# Editing a minibinder against a cupin domain protein

The target is a cupin domain-containing protein from Actinomycetes.

Target sequence: MKSGEVFAALAAEIAHEAVEGEERVSGAPTTGSLEIGTTVDGAELGVWEITPGVVRDVEVDEVFVVLAGSATIEFADGRPAIDVSAGSVVRLDAGMRTTWTVHETLRKIYVLPPSAG

Starting binder: QKQREEEEKELKAEFKKALEKAAETGDKKDFYYARYLYKRMRYKGFSAKKARAILEAAYKRGFKKPGVSELFKLFFQ

Every structure and every effect on binding described here comes from a prediction model, not from a laboratory measurement.

## Trial 1: E6K

Binder E6, in helix 1, swaps negative charge for positive. It has no contacts to describe, because the starting design cannot be placed reliably on the target. The variant ranks about the same. Its placement is still uncertain, and the starting design remains the baseline.

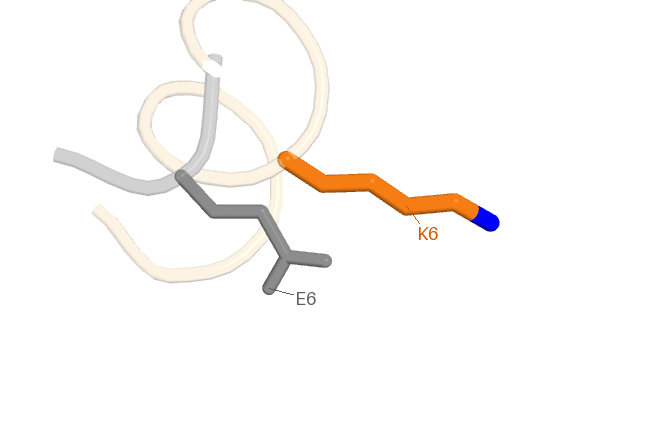
E6K, with the old side chain gray and the new one orange; target residues, blue when shown, are too distant to appear. The close-ups each come from a single predicted structure, whose polar contacts are dashed; the text counts only contacts that most of the models share.

## Trial 2: K12L + A57E

A helix 1 lysine becomes leucine and a helix 3 alanine becomes glutamate, again with no dependable contacts beforehand. The pair ranks higher and becomes the baseline. The binder now has a defined position, yet neither new residue consistently touches the target. One or both may help the binder's own fold, but the contacts don't explain the gain.

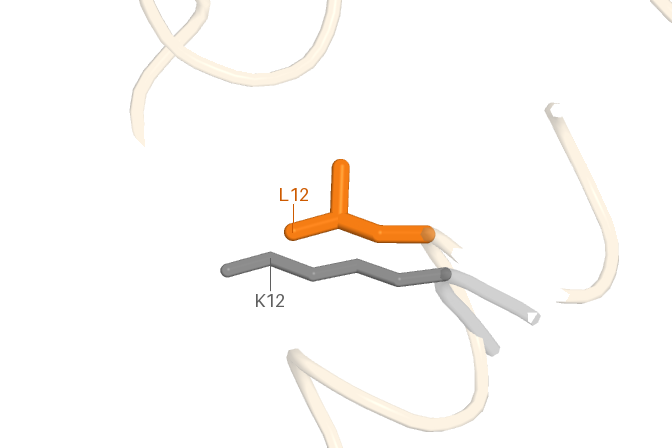
K12L, with no target residue near enough to draw.

## Trial 3: R35Y

Tyrosine replaces R35 in helix 2, which forms a salt bridge with target D57 and lies against target V58, hydrogen-bonding to its backbone. This variant is expected to be a weaker binder and is dropped. It no longer docks convincingly, probably because a neutral ring cannot replace arginine's charge pairing.

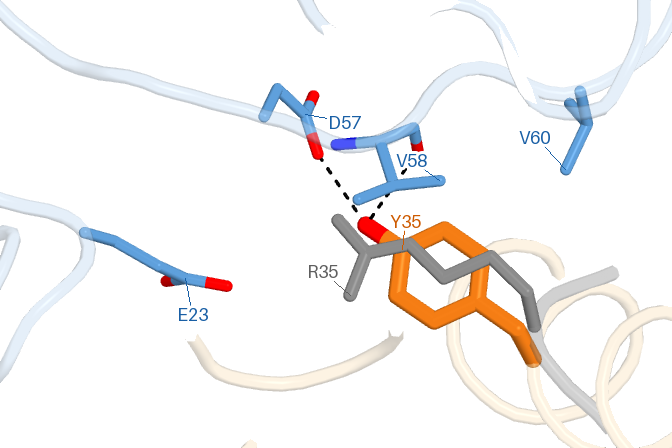
R35Y beside target E23, D57, V58 and V60.

## Trial 4: R40K + Y43W + R52Y

In helix 2, R40 pairs with target E44, while Y43 nestles among target W48, E62, K108, Y110 and L112, hydrogen-bonding to E62 and K108. In helix 3, R52 grazes target E20. The variant comes out far behind in the prediction, so the baseline stays. No reliable complex emerges. Tryptophan's bulk and missing hydroxyl are plausible causes, though any of the edits could contribute.

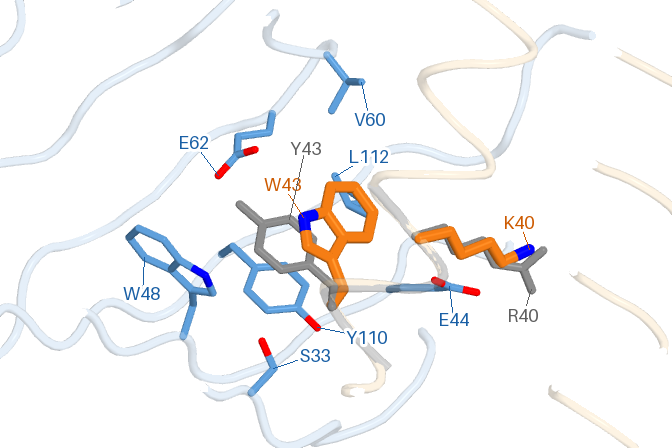
Y43W and R40K overlaid on the baseline pose, near target E44, W48, E62 and Y110.

## Trial 5: R52K

Binder R52, only brushing target E20, becomes lysine. The edit outperforms the baseline in silico and is kept. K52 hydrogen-bonds to the backbone of target E20 and forms a salt bridge with target E23, which binder R42 gives up. Binder Y36 and R40 also take over from Y43 against target L112. Since the charge is unchanged, lysine's shape probably suits this acidic loop better.

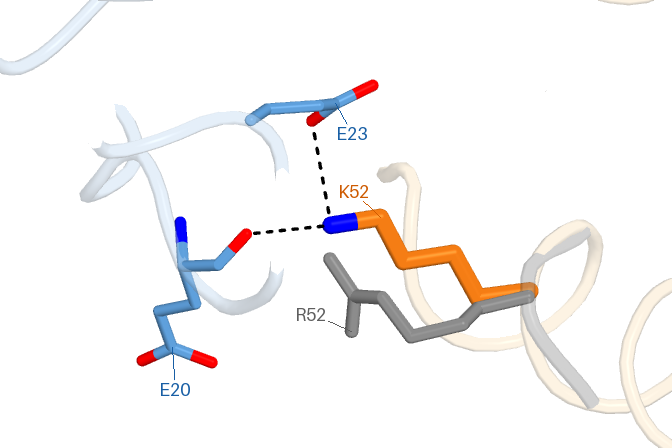
R52K with target E20 and E23.

## Trial 6: R42Y + Y43W + F75A

Binder R42 pairs with target E17 and hydrogen-bonds to target T31 and S33. Its neighbor Y43 bonds to target E62, K108 and Y110, while F75 in helix 4 skims target V58. With all three replaced, the design ranks far lower and is discarded. Its placement becomes unreliable, perhaps because helix 2 loses polar contacts. Y43W is a suspect again, but is not isolated.

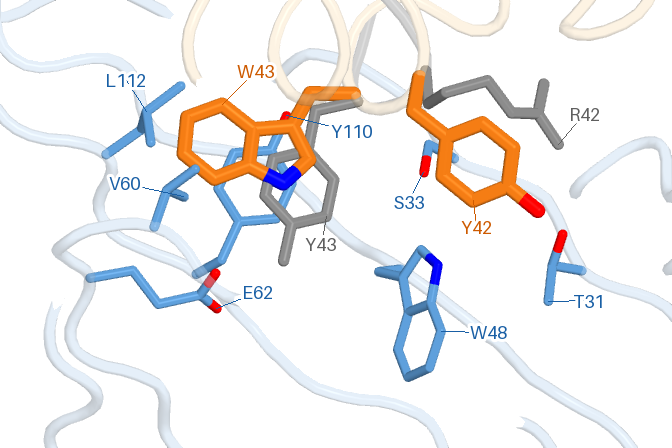
Y43W and R42Y overlaid on the baseline pose, near target T31, S33, W48, E62 and Y110.

## Trial 7: K39F

Phenylalanine replaces K39 in helix 2, which bridges target D57 and E59 and rests against target V60. The result is expected to be a much weaker binder, so K39 stays. The model finds no trustworthy docking, likely because an oily ring leaves those acidic groups without their positive partner.

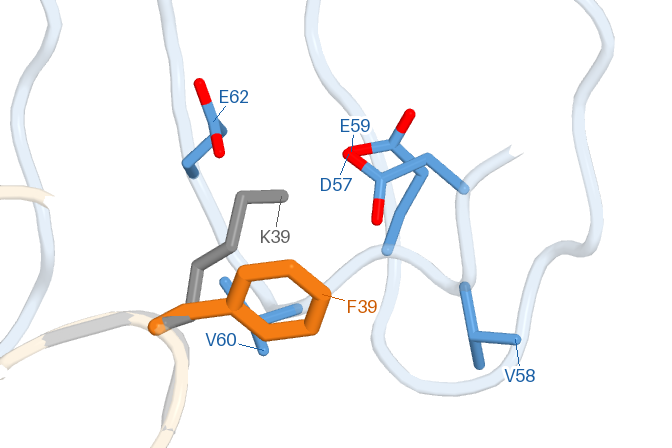
K39F overlaid on the baseline pose, near target D57, E59 and V60.

## Trial 8: R35D + K39Y + K44R

These edits all fall in helix 2. R35 pairs with target D57, K39 with target D57 and E59, and K44 with target E35 and E44. The combination ranks far worse and is set aside. It has no clear binding position. Removing positive charges and putting an acid beside target D57 probably matters more than the conservative K44R.

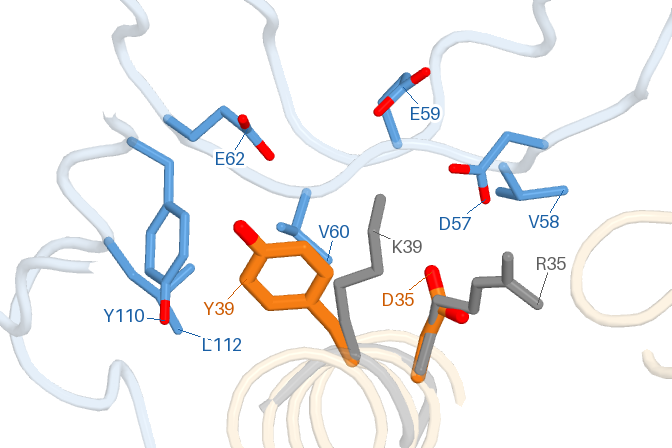
K39Y and R35D overlaid on the baseline pose, near target D57, V58, E59 and V60.

## Trial 9: L74F

L74 in helix 4, in faint contact with target V58 and R97, becomes phenylalanine. This comes out ahead in the prediction and carries forward. F74 lies against target R97 and hydrogen-bonds to it through its own backbone. A flat aromatic face likely offers arginine a better surface than branched leucine does.

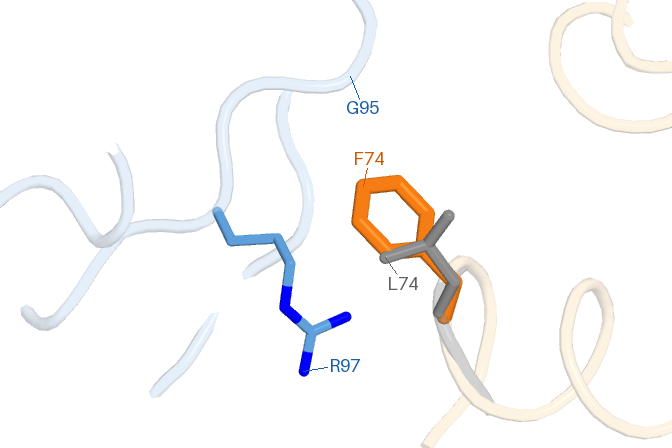
L74F with target G95 and R97.

## Trial 10: K52R + S69A

Binder K52, which engages target E20 and E23, returns to arginine. S69 in helix 4, with no lasting target contact, becomes alanine. The pair underperforms in silico and is not kept. R52 retains the salt bridge to target E23 but loses the bond to the E20 backbone. The result fits the preference for lysine in trial 5, although S69A may contribute.

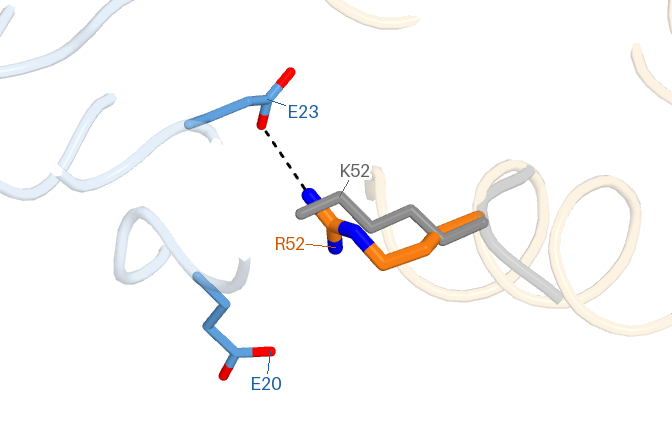
K52R with target E20 and E23.

## Trial 11: K28I + V68A + F74Y

Binder F74, resting on target R97, gains a hydroxyl. K28 in helix 2 and V68 in helix 4, neither in steady contact with the target, change too. The variant ranks better, and all three edits join the baseline. Y74 keeps the R97 contacts and adds a hydrogen bond to the backbone of target G95. Binder Y33 also settles against target A116, and binder F75 against target V58. The hydroxyl is an appealing explanation, but its effect cannot be separated from the other edits.

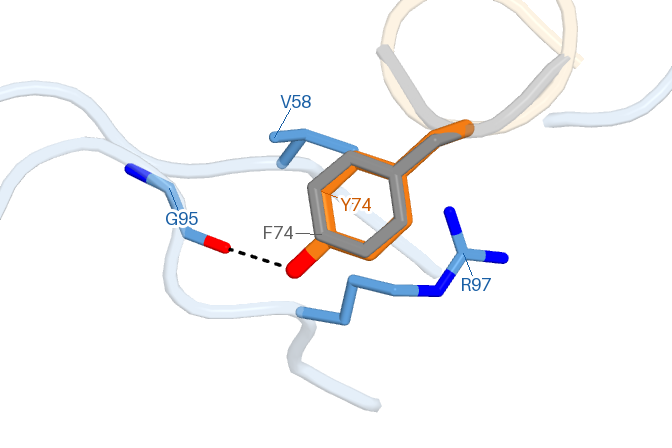
F74Y with target V58, G95 and R97.

## Trial 12: Y59K

Lysine replaces Y59 in helix 3, which has no regular partner on the target. The ranking is essentially unchanged, and the baseline stays. K59 finds no partner either, and packing elsewhere shifts only a little, suggesting that this position matters little to the interface.

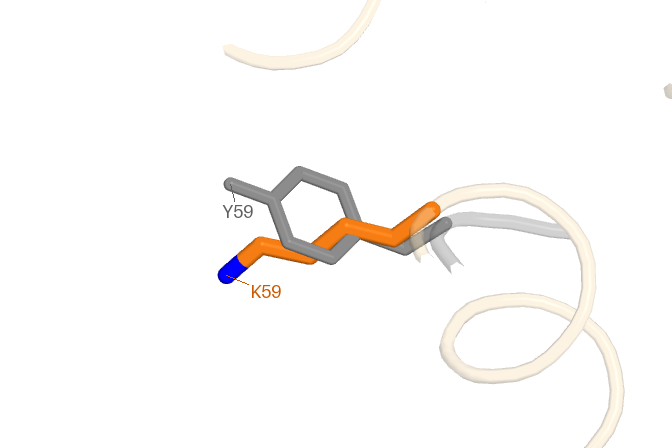
Y59K, with no target residue within drawing distance.

## Trial 13: Y74E

Binder Y74, which lies on target R97 and bonds to target G95, becomes glutamate. The design underperforms by a wide margin in silico, so tyrosine stays. E74 forms a salt bridge with R97, but the earlier packing and hydrogen bonds vanish, and binder Y33 leaves target A116 and G117. An opposite charge apparently cannot make up for the ring here.

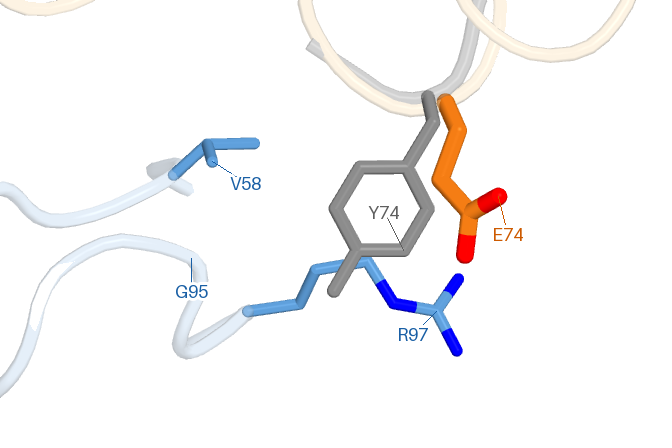
Y74E with target V58, G95 and R97.

## Trial 14: L12K + A22L + K52R

L12 and A22 in helix 1 have no stable target contacts, while binder K52 holds target E20 and E23. Editing all three leaves the design ranked far lower, and the baseline stands. R52 keeps both partners and even adds target E22, so its contacts don't explain the drop. Binder Y43 loses its packing on target K108 and its backbone bond to target Y110. The helix 1 edits, one of which reverses part of trial 2, may disturb the fold.

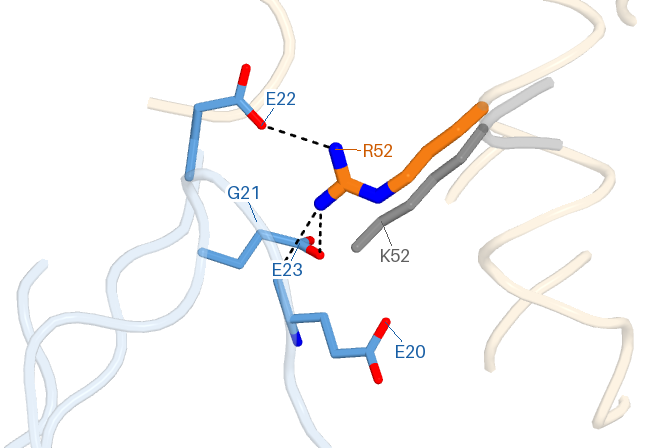
K52R with target E20, G21, E22 and E23.

## Trial 15: Y38H + A48K + Y74I

Y38 in helix 2 hydrogen-bonds to target E23, the backbone of A48 in helix 3 bonds to target E17, and Y74 engages target G95 and R97. The variant comes out behind in the prediction and is dropped. K48 gains a salt bridge to target E17, but H38 has no steady partner and I74 only grazes target V58 and R97. The losses probably outweigh the new charge pair, consistent with position 74 favoring a ring.

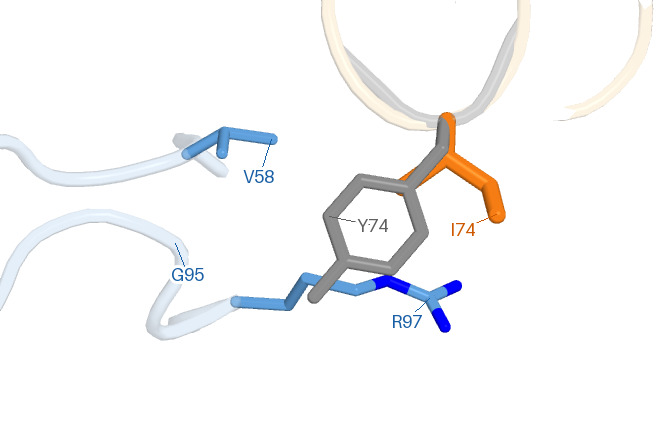
Y74I with target V58, G95 and R97.

## Trial 16: Y36W + R42N + K44R

In helix 2, Y36 lies against target L112, P114 and S115, R42 engages target E17, T31 and S33, and K44 pairs with target E35 and E44. This combination ranks worse and is not adopted. W36 keeps its packing and adds a bond to the backbone of target P113, while R44 preserves the salt bridges. N42 retains only the backbone bond to target S33, making the loss of that long, charged side chain the likeliest cause.

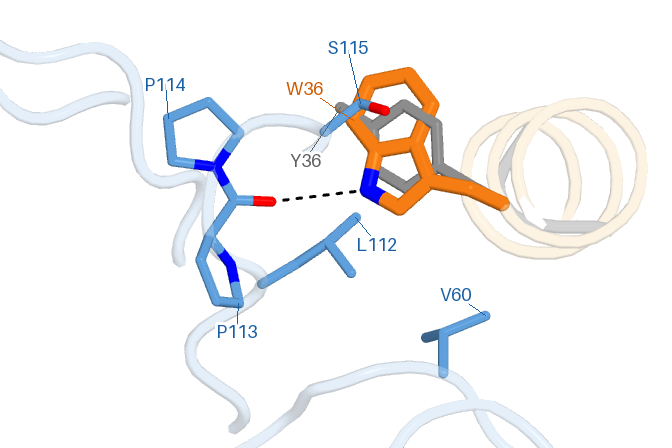
Y36W with target V60, L112, P113, P114 and S115.

## The resulting design: K12L + K28I + R52K + A57E + V68A + L74Y

The best design is the one from trial 11. It ranks far higher than the start and has a confidently predicted interface.

Final binder: QKQREEEEKELLAEFKKALEKAAETGDIKDFYYARYLYKRMRYKGFSAKKAKAILEEAYKRGFKKPGASELFKYFFQ

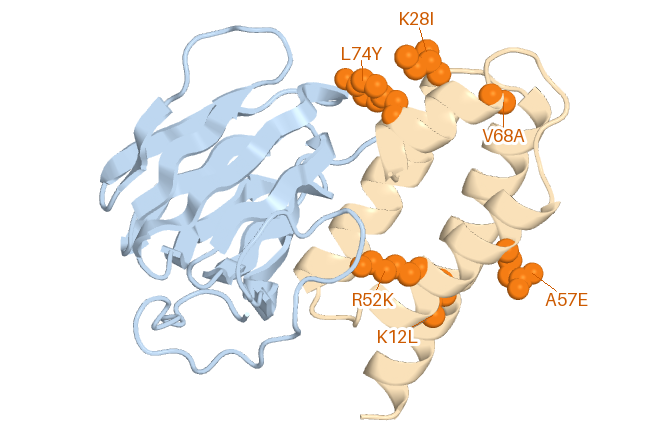
The whole complex, with the target pale blue, the binder pale orange and side chains that differ from the start as orange spheres.

## What this target wants from a binder

The predictions favor a positively charged helix 2 facing the target's acidic surface. Binder R35 and K39 meet target D57, with K39 also reaching E59, and an aromatic replacement at either position is enough to unsettle the modelled complex. Binder R40, R42 and K44 extend the pattern to target E44, E17 and E35, while binder Y43 sits among target W48, E62, K108 and Y110. These four binder positions change only in combinations, so the case for keeping each is less direct.

Beyond that helix, the predictions prefer lysine over arginine at binder position 52, beside target E20 and E23. At position 74 they favor an aromatic ring against target R97, with tyrosine also reaching the G95 backbone. Binder L12 and E57 seem worth keeping as a pair, despite lacking steady target contacts.

The changes to avoid are stripping positive charge from the contact face of helix 2 and trading the ring at 74 for an acid. A new salt bridge is no guarantee of stronger predicted binding, especially when packing and hydrogen bonds are lost along the way.